Researcher: The target is the chemotaxis protein CheA from Desulfovibrionaceae: MIPRDHVLEVFIEETMERLDSIEAGLLALEGNNTCDPKLVNSIFRDAHSVKAGANLLKLVNIEMLAHKLENVLEKIRQCELKTSEIVVTASLESVDKLREMIENVEKSEQISIRLHTAMLEMAVKRTLEEQGS

The starting nanobody, numbered sequentially along its chain, is: QLQLQESGPGLVKPSETLSLTCTVSGGSITSMGSVWSWIRQPPGKGLEWIGHISRRGSTYYNPSLKNRVTISVDTSKNQFSLKLSSVTAADTAVYYCARFRLLRGAFDSRGQGTLVTVSS

Modelled complex:
């Protein structure tokens, strides 16, 4: 009943707000006590909502990058992964890329996410290696 | 539980403005992920979408009604409203307010409906 173009417009507006909240939360984790469960849960829920909305609207690259970010946040939420500087930096770079894709949603499927996916994967790997030493 | 309730006059004269208010309780009209809608059902006919409004006031109206419809939100009262100008007998219907959830792609709550009759 509601036209797709209007659903997309509202999704874009709300996703920009969620991305701003994720960014602020990531910066707070970096600068302070890094294991605040309420803060991590909030950031995770925002990333999940971006992924779910992108899935519904068939915005594949946005969905995929949001999903990768969500997985990193889940590992932090379950205390499997520390909020290291490299994890926070890669996550912030992914937020910036998501913001770019949301601002250019019609061309988002032509915008590569390979660099940011690799950055997240490397950040997780390096942080886990440091935790194991 | 989220509840929506329509209120307003049940009788409106031709050429006047139909005015309805939807009061939202058990949840906030400013919550993310929701779009607030007006729908109507004329006697013996199917549901007709009128329009909707986002929590920040962005509106989208059915093109067949576009120049007669105004939807607004009052966050301080947790309400949103419908005004339909220049009504005729064709606007007689049961009017519903409803919530659309972006992440579910569907309406998940609707008011009981209120009959509005356009008559001299």
């Amino acid at each position: 009943m509601i036209p797709r173009d209007h659903v997309l417009e509202v999704f874009i507006e709300e996703t920009m707000e969620r991305l701003d909240s994720i960014e602020a939360g990531l910066l707070a984790l970096e600068g302070n006590n890094t294991c605040d469960p309420k803060l991590v849960n909030s950031i995770f829920r925002d990333a999940h909502s971006v992924k779910a909305g992108a899935n519904l609207l068939k915005l594949v690259n946005i969905e995929m990058l949001a999903h990768k970010l969500e997985n990193v946040l889940e590992k932090i939420r379950q205390c499997e992964l520390k909020t290291s500087e490299i994890v926070v930096t890669a996550s912030l770079e992914s937020v910036d890329k998501l913001r770019e894709m949301i601002e250019n949603v019609e061309k988002s499927e032509q915008i590569s996410i390979r660099l940011h996916t690799a950055m997240l994967e490397m950040a997780v790997k390096r942080t886990l290696e440091e935790q194991g030493s | 539980q989220l509840q929506l309730q329509e209120s307003g006059p049940g009788l409106v004269k031709p050429s006047e403005t139909l005015s309805l208010t939807c009061t939202v309780s058990g949840g906030s009209i400013t919550s993310m992920g929701s779009v607030w809608s007006w729908i109507r059902q004329p006697p013996g006919k199917g549901l007709e979408w009128i329009g909707h409004i986002s929590r920040r006031g962005s509106t989208y109206y059915n093109p067949s009604l576009k120049n007669r419809v105004t939807i607004s939100v009052d966050t301080s009262k947790n309400q949103f409203s419908l005004k339909l100008s220049s009504v005729t007998a064709a606007d007689t219907a049961v009017y519903y307010c409803a919530r659309f959830r972006l992440l579910r792609g569907a309406f998940d709550s609707r008011g009981q409906g209120t009959l509005v009759t356009v008559s001299s």

Modeller: All structures and outcomes here are computed rather than measured, so real binding may differ.

Researcher: How would S34G, in the binder's CDR1, change the interaction with the target?

Modeller: It is predicted to weaken it. The serine only grazes target E14, yet with glycine the nanobody has no reliable placement. That faint contact explains little; glycine may make the loop too flexible.

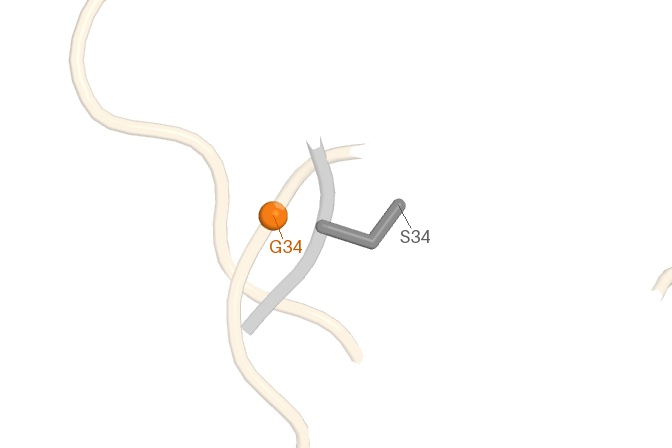
S34G overlaid on the earlier pose, with the old side chain gray and the new residue orange; target residues, blue elsewhere, are too distant to draw. Throughout, dashed lines are the polar contacts of just the one model drawn; the discussion ignores those that don't recur across predictions.

Researcher: Which direction does the affinity move with M32S, in the same loop?

Modeller: Downward, in the prediction. Methionine lies against target E14, E17 and R18, and the serine variant finds no convincing pose. Serine is probably too short to cover the carbon stretches of those charged side chains.

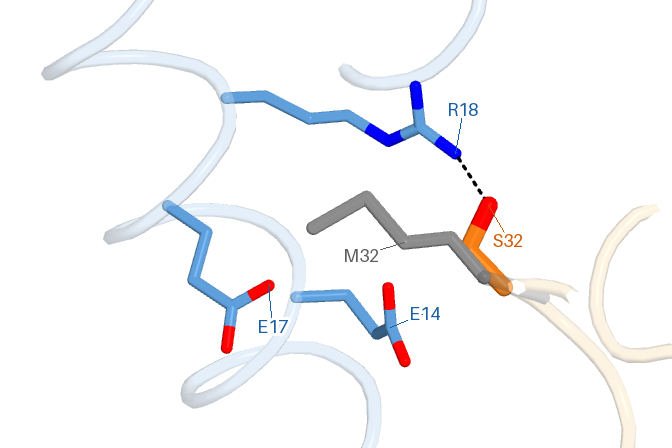
M32S with target E14, E17 and R18.

Researcher: Give a verdict on H52Q in CDR2: tighter, looser, or the same binding?

Modeller: Looser, as modelled. Histidine touches target I2 and H6 and hydrogen-bonds to H6. Glutamine can also form hydrogen bonds, but it leaves the docking uncertain, suggesting that the compact ring matters.

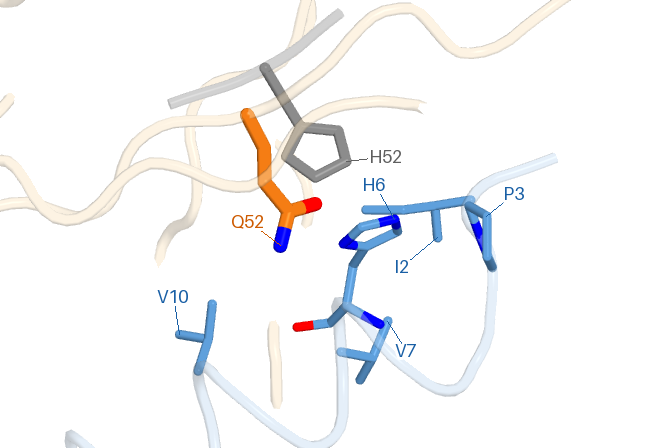
H52Q with target I2, P3, H6, V7 and V10.

Researcher: In what direction, if any, would L103F in CDR3 move binding?

Modeller: Predicted binding goes down. Leucine rests on target S49 and A52, whereas phenylalanine yields no dependable complex. Such small residues let a side chain come close to the helix, perhaps leaving little room for a rigid ring.

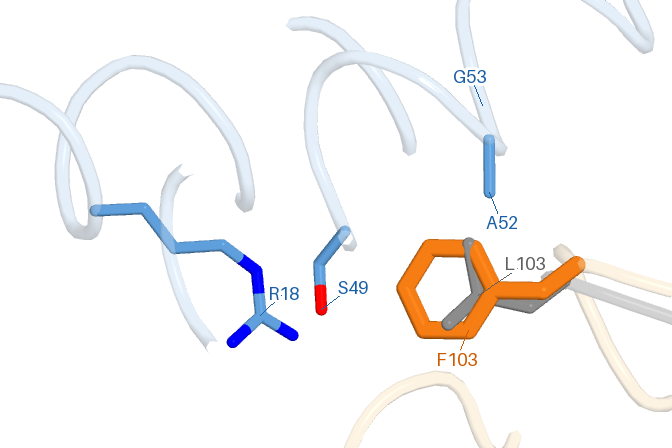
L103F with target R18, S49, A52 and G53.

Researcher: Estimate whether F100D, also in CDR3, improves, impairs, or maintains binding.

Modeller: It is expected to impair it. Phenylalanine covers target I2 and V7, and with aspartate no clear pose emerges. Burying a charge against those hydrophobic residues is probably costly. The starting sequence remains the best design so far.

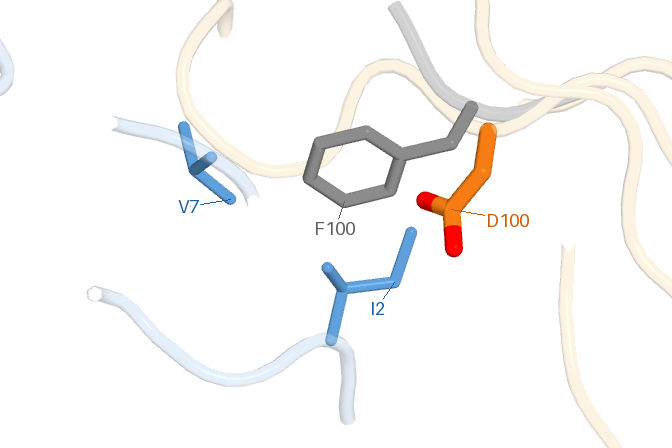
F100D overlaid on the earlier pose, with target I2 and V7.

Researcher: How would F100W change the interaction?

Modeller: It is predicted to strengthen it. Tryptophan keeps the contacts with target I2 and V7, and its larger ring may cover them more fully. Binder W49, Y60 and L102 gain contacts with target I2, E9 and F11, respectively. In exchange, binder M32 and H52 stop packing against target E14 and H6, and the binder's G33 backbone loses its hydrogen bond to E14. F100W is carried forward.

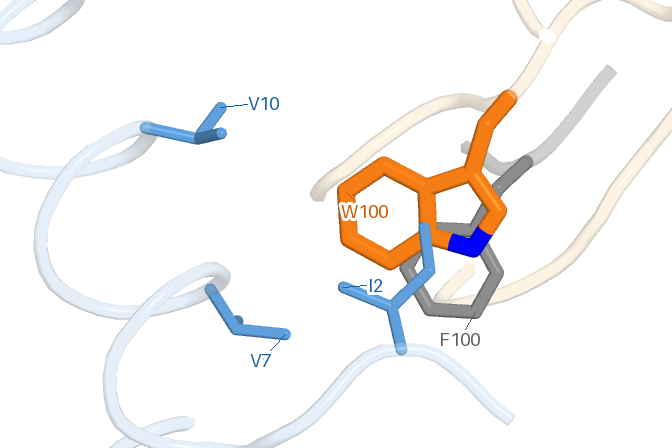
F100W with target I2, V7 and V10.

Researcher: From that design, which way does affinity move with M32Y?

Modeller: Sharply downward, by the prediction. Methionine now leans on target R18, and with tyrosine the binder cannot be placed with confidence. A stiff ring may fail to follow the surface as a flexible chain does.

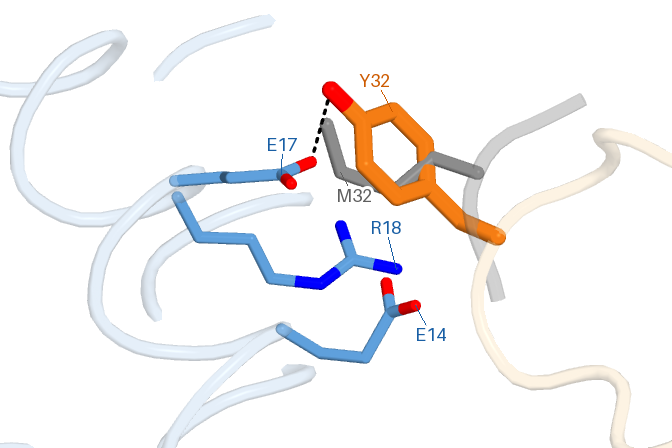
M32Y with target E14, E17 and R18.

Researcher: And M32F: tighter, looser, or the same?

Modeller: Much looser, as computed. Methionine's contact with target R18 again gives way to an uncertain pose. Since phenylalanine lacks tyrosine's hydroxyl, the ring they share is the likelier problem.

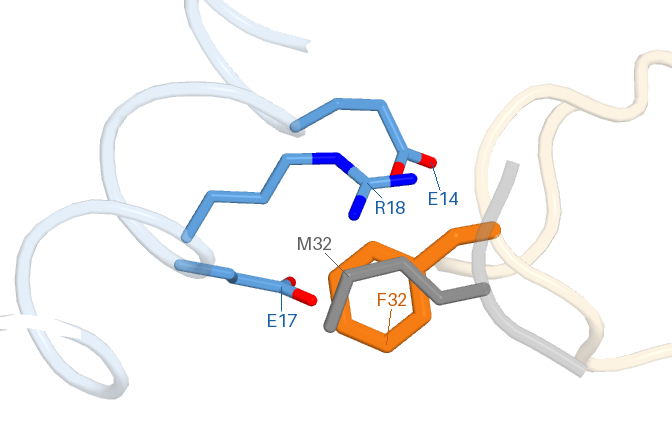
M32F with target E14, E17 and R18.

Researcher: Which way, if any, would M32D move binding?

Modeller: Predicted binding falls. Instead of resting on target R18, aspartate sits near the similarly charged target E14. Repulsion plausibly outweighs the gains elsewhere, where binder H52 packs against target H6 and binder R55 forms a salt bridge with E14. Methionine stays.

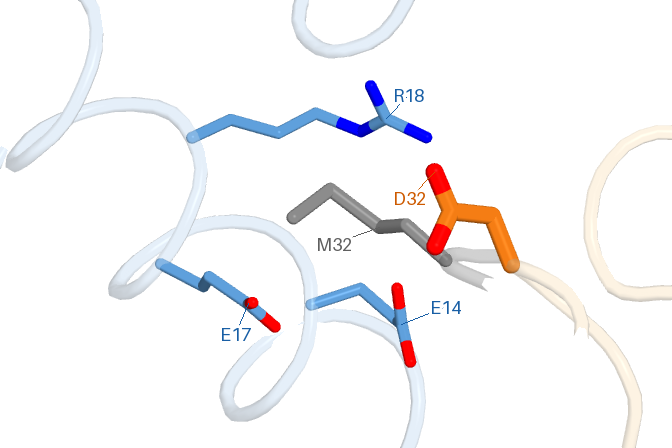
M32D with target E14, E17 and R18.

Researcher: Would you expect H52Y to improve, impair, or maintain binding?

Modeller: I would expect it to impair binding greatly. In the best design so far, histidine contacts target I2; the tyrosine variant has no settled placement. Taken with the glutamine result, this suggests a site suited to a small polar ring.

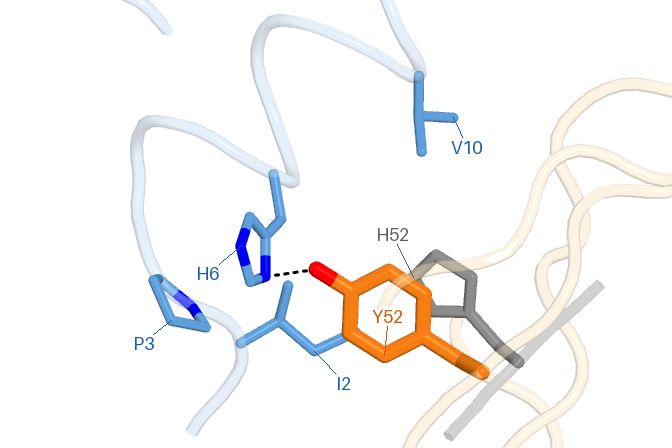
H52Y with target I2, P3, H6 and V10.

Researcher: How would L102I in CDR3 change the interaction?

Modeller: It would weaken it, according to the prediction. Leucine reaches target F11, while isoleucine meets target V10 instead. Binder G33 regains its backbone hydrogen bond to target E14, and binder H52 its packing against target H6, but that is not enough. Branching nearer the backbone may cost a useful reach toward F11.

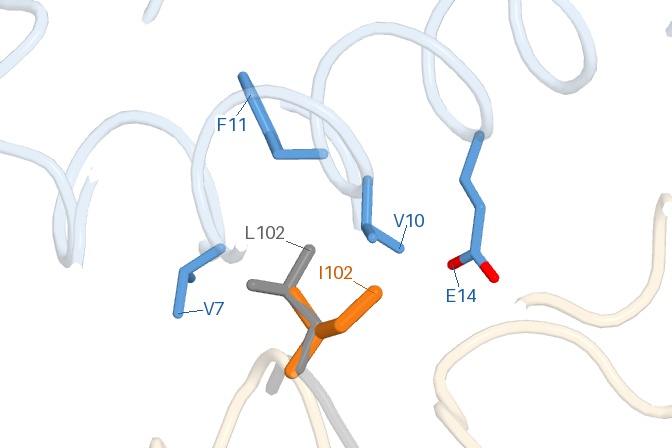
L102I with target V7, V10, F11 and E14.

Researcher: Which direction does affinity take with Y60R in CDR2?

Modeller: Downward, as modelled. Tyrosine lies against target H6 and E9. Arginine could in principle pair with that glutamate, but no trustworthy pose appears, so ring packing may count for more here than charge.

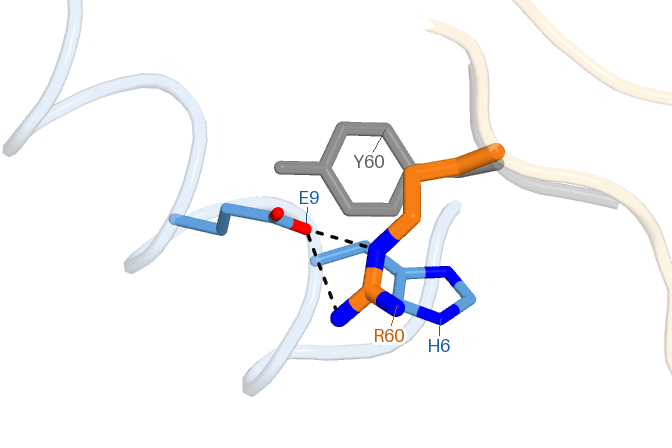
Y60R with target H6 and E9.

Researcher: What is the verdict on G105L in CDR3: tighter, looser, or the same?

Modeller: Tighter, in the prediction. Glycine makes no lasting contact, while leucine reaches target L56. That hydrophobic pairing seems to be worth more than the contacts binder W49 and F107 lose with target M1. G105L joins F100W in the best design so far.

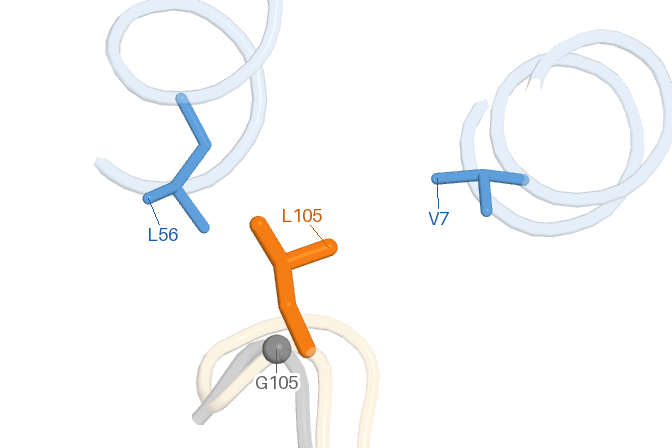
G105L with target V7 and L56.

Researcher: In what direction, if any, would S54Y in CDR2 move binding?

Modeller: Predicted binding stays about where it is. Serine hydrogen-bonds to target E13; tyrosine instead lies against target E13 and E14 and hydrogen-bonds to E17. Binder R55 also gains packing with E17, and binder R56 a salt bridge with target D20. The contacts don't explain why these additions bring no clear benefit. Serine is kept.

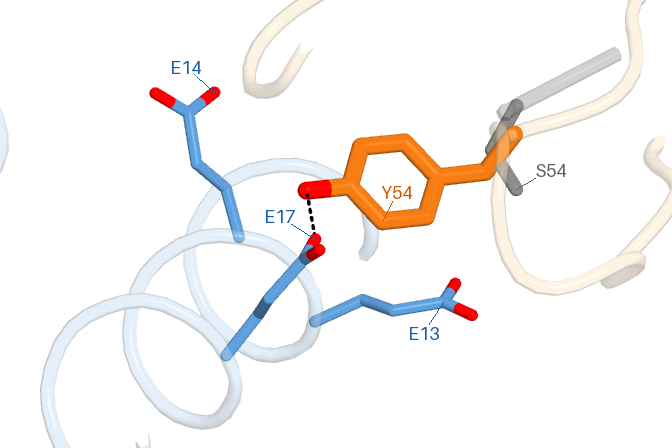
S54Y with target E13, E14 and E17.

Researcher: Estimate whether V35R in CDR1 improves, impairs, or maintains binding.

Modeller: It is expected to improve it. Arginine preserves valine's contact with target V10 and adds a salt bridge to target E13. Its carbon chain probably serves the hydrophobic patch while its tip reaches the acidic edge.

Nearby, binder H52 trades packing against target I2 for a hydrogen bond to target H6, and binder Y60 shifts from target E9 to P3. Binder L102 picks up V10, while binder S54 loses its hydrogen bond to E13. V35R is carried forward.

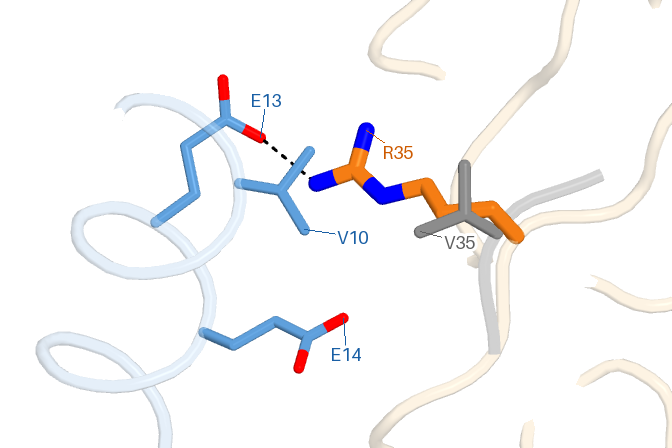
V35R with target V10, E13 and E14.

Researcher: How would L105I change the interaction?

Modeller: It is predicted to weaken it. Leucine now spans target V7 and L56, but isoleucine holds neither consistently, and binder L102 loses contact with target E14. The two isomers are similarly hydrophobic, so shape is the likely cause. Leucine stays.

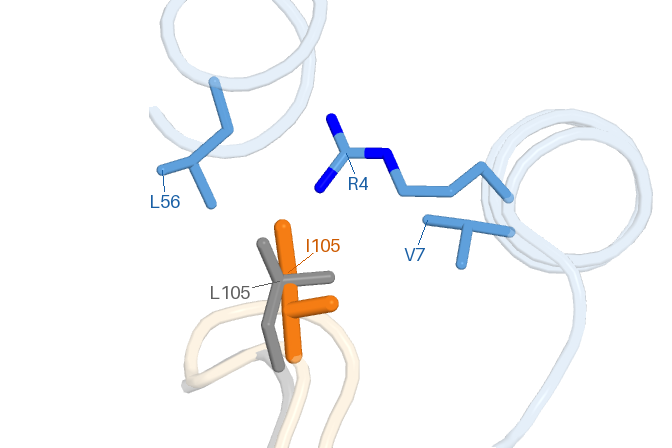
L105I with target R4, V7 and L56.

Researcher: Which direction does affinity move with Y60H?

Modeller: Computed affinity stays roughly level. Tyrosine touches target P3 and H6; histidine touches target H6 and E9 and hydrogen-bonds to E13. The binder's framework residue W49 gains contacts with P3 and H6, while binder H52 loses its hydrogen bond to H6. These exchanges appear to cancel, and the replacement is not adopted.

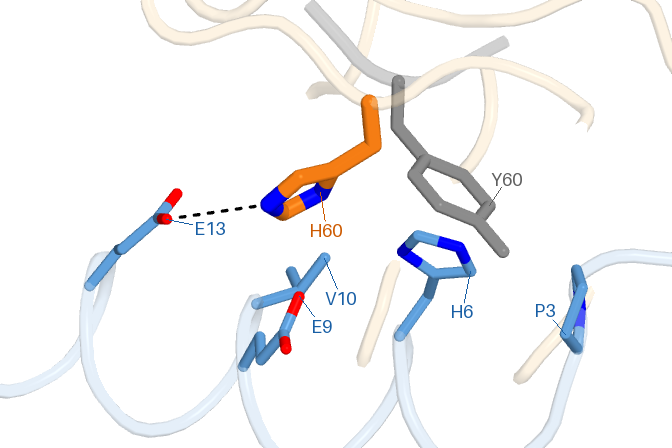
Y60H with target P3, H6, E9, V10 and E13.

Researcher: Which design comes out best overall?

Modeller: The one carrying V35R, F100W and G105L: QLQLQESGPGLVKPSETLSLTCTVSGGSITSMGSRWSWIRQPPGKGLEWIGHISRRGSTYYNPSLKNRVTISVDTSKNQFSLKLSSVTAADTAVYYCARWRLLRLAFDSRGQGTLVTVSS

It is predicted to bind far better than the starting nanobody, with moderate confidence in the modelled interface.

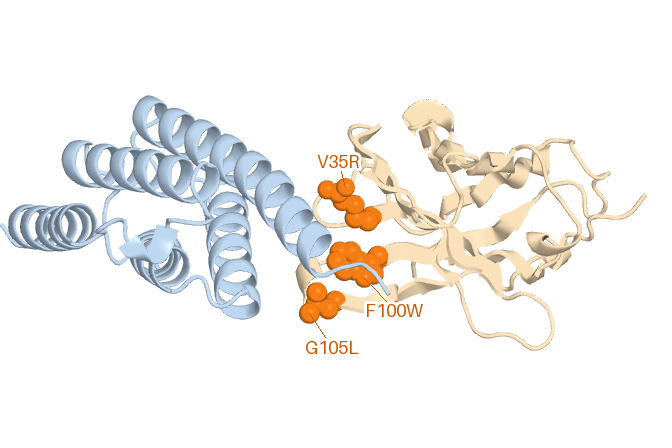
The final complex, with the target pale blue, the binder pale orange and the V35R, F100W and G105L side chains as orange spheres.

Researcher: What does this target want from a binder?

Modeller: The predictions favor well-fitted hydrophobic side chains in CDR3. That means tryptophan at 100 over target I2 and V7, leucine at 102 against target V10, F11 and E14, leucine at 103 on target S49 and A52, and leucine at 105 across target V7 and L56.

They also favor positive charge facing the acidic helix. Binder R35 pairs with target E13 while covering V10, and binder R55 and R56 pair with target E17, though no variant tests those two. Binder position 32 does best with flexible methionine against target E17 and R18. Around target H6, the preference is for histidine at binder position 52 and a ring, tyrosine or histidine, at 60.

On the binder, the predictions argue against aspartate at 32 or 100, serine at 32, glycine at 34, glutamine at 52 and arginine at 60. They also disfavor bulky rings at 32, 52 and 103, and isoleucine at 102 or 105, where even a change in branching appears to spoil the fit.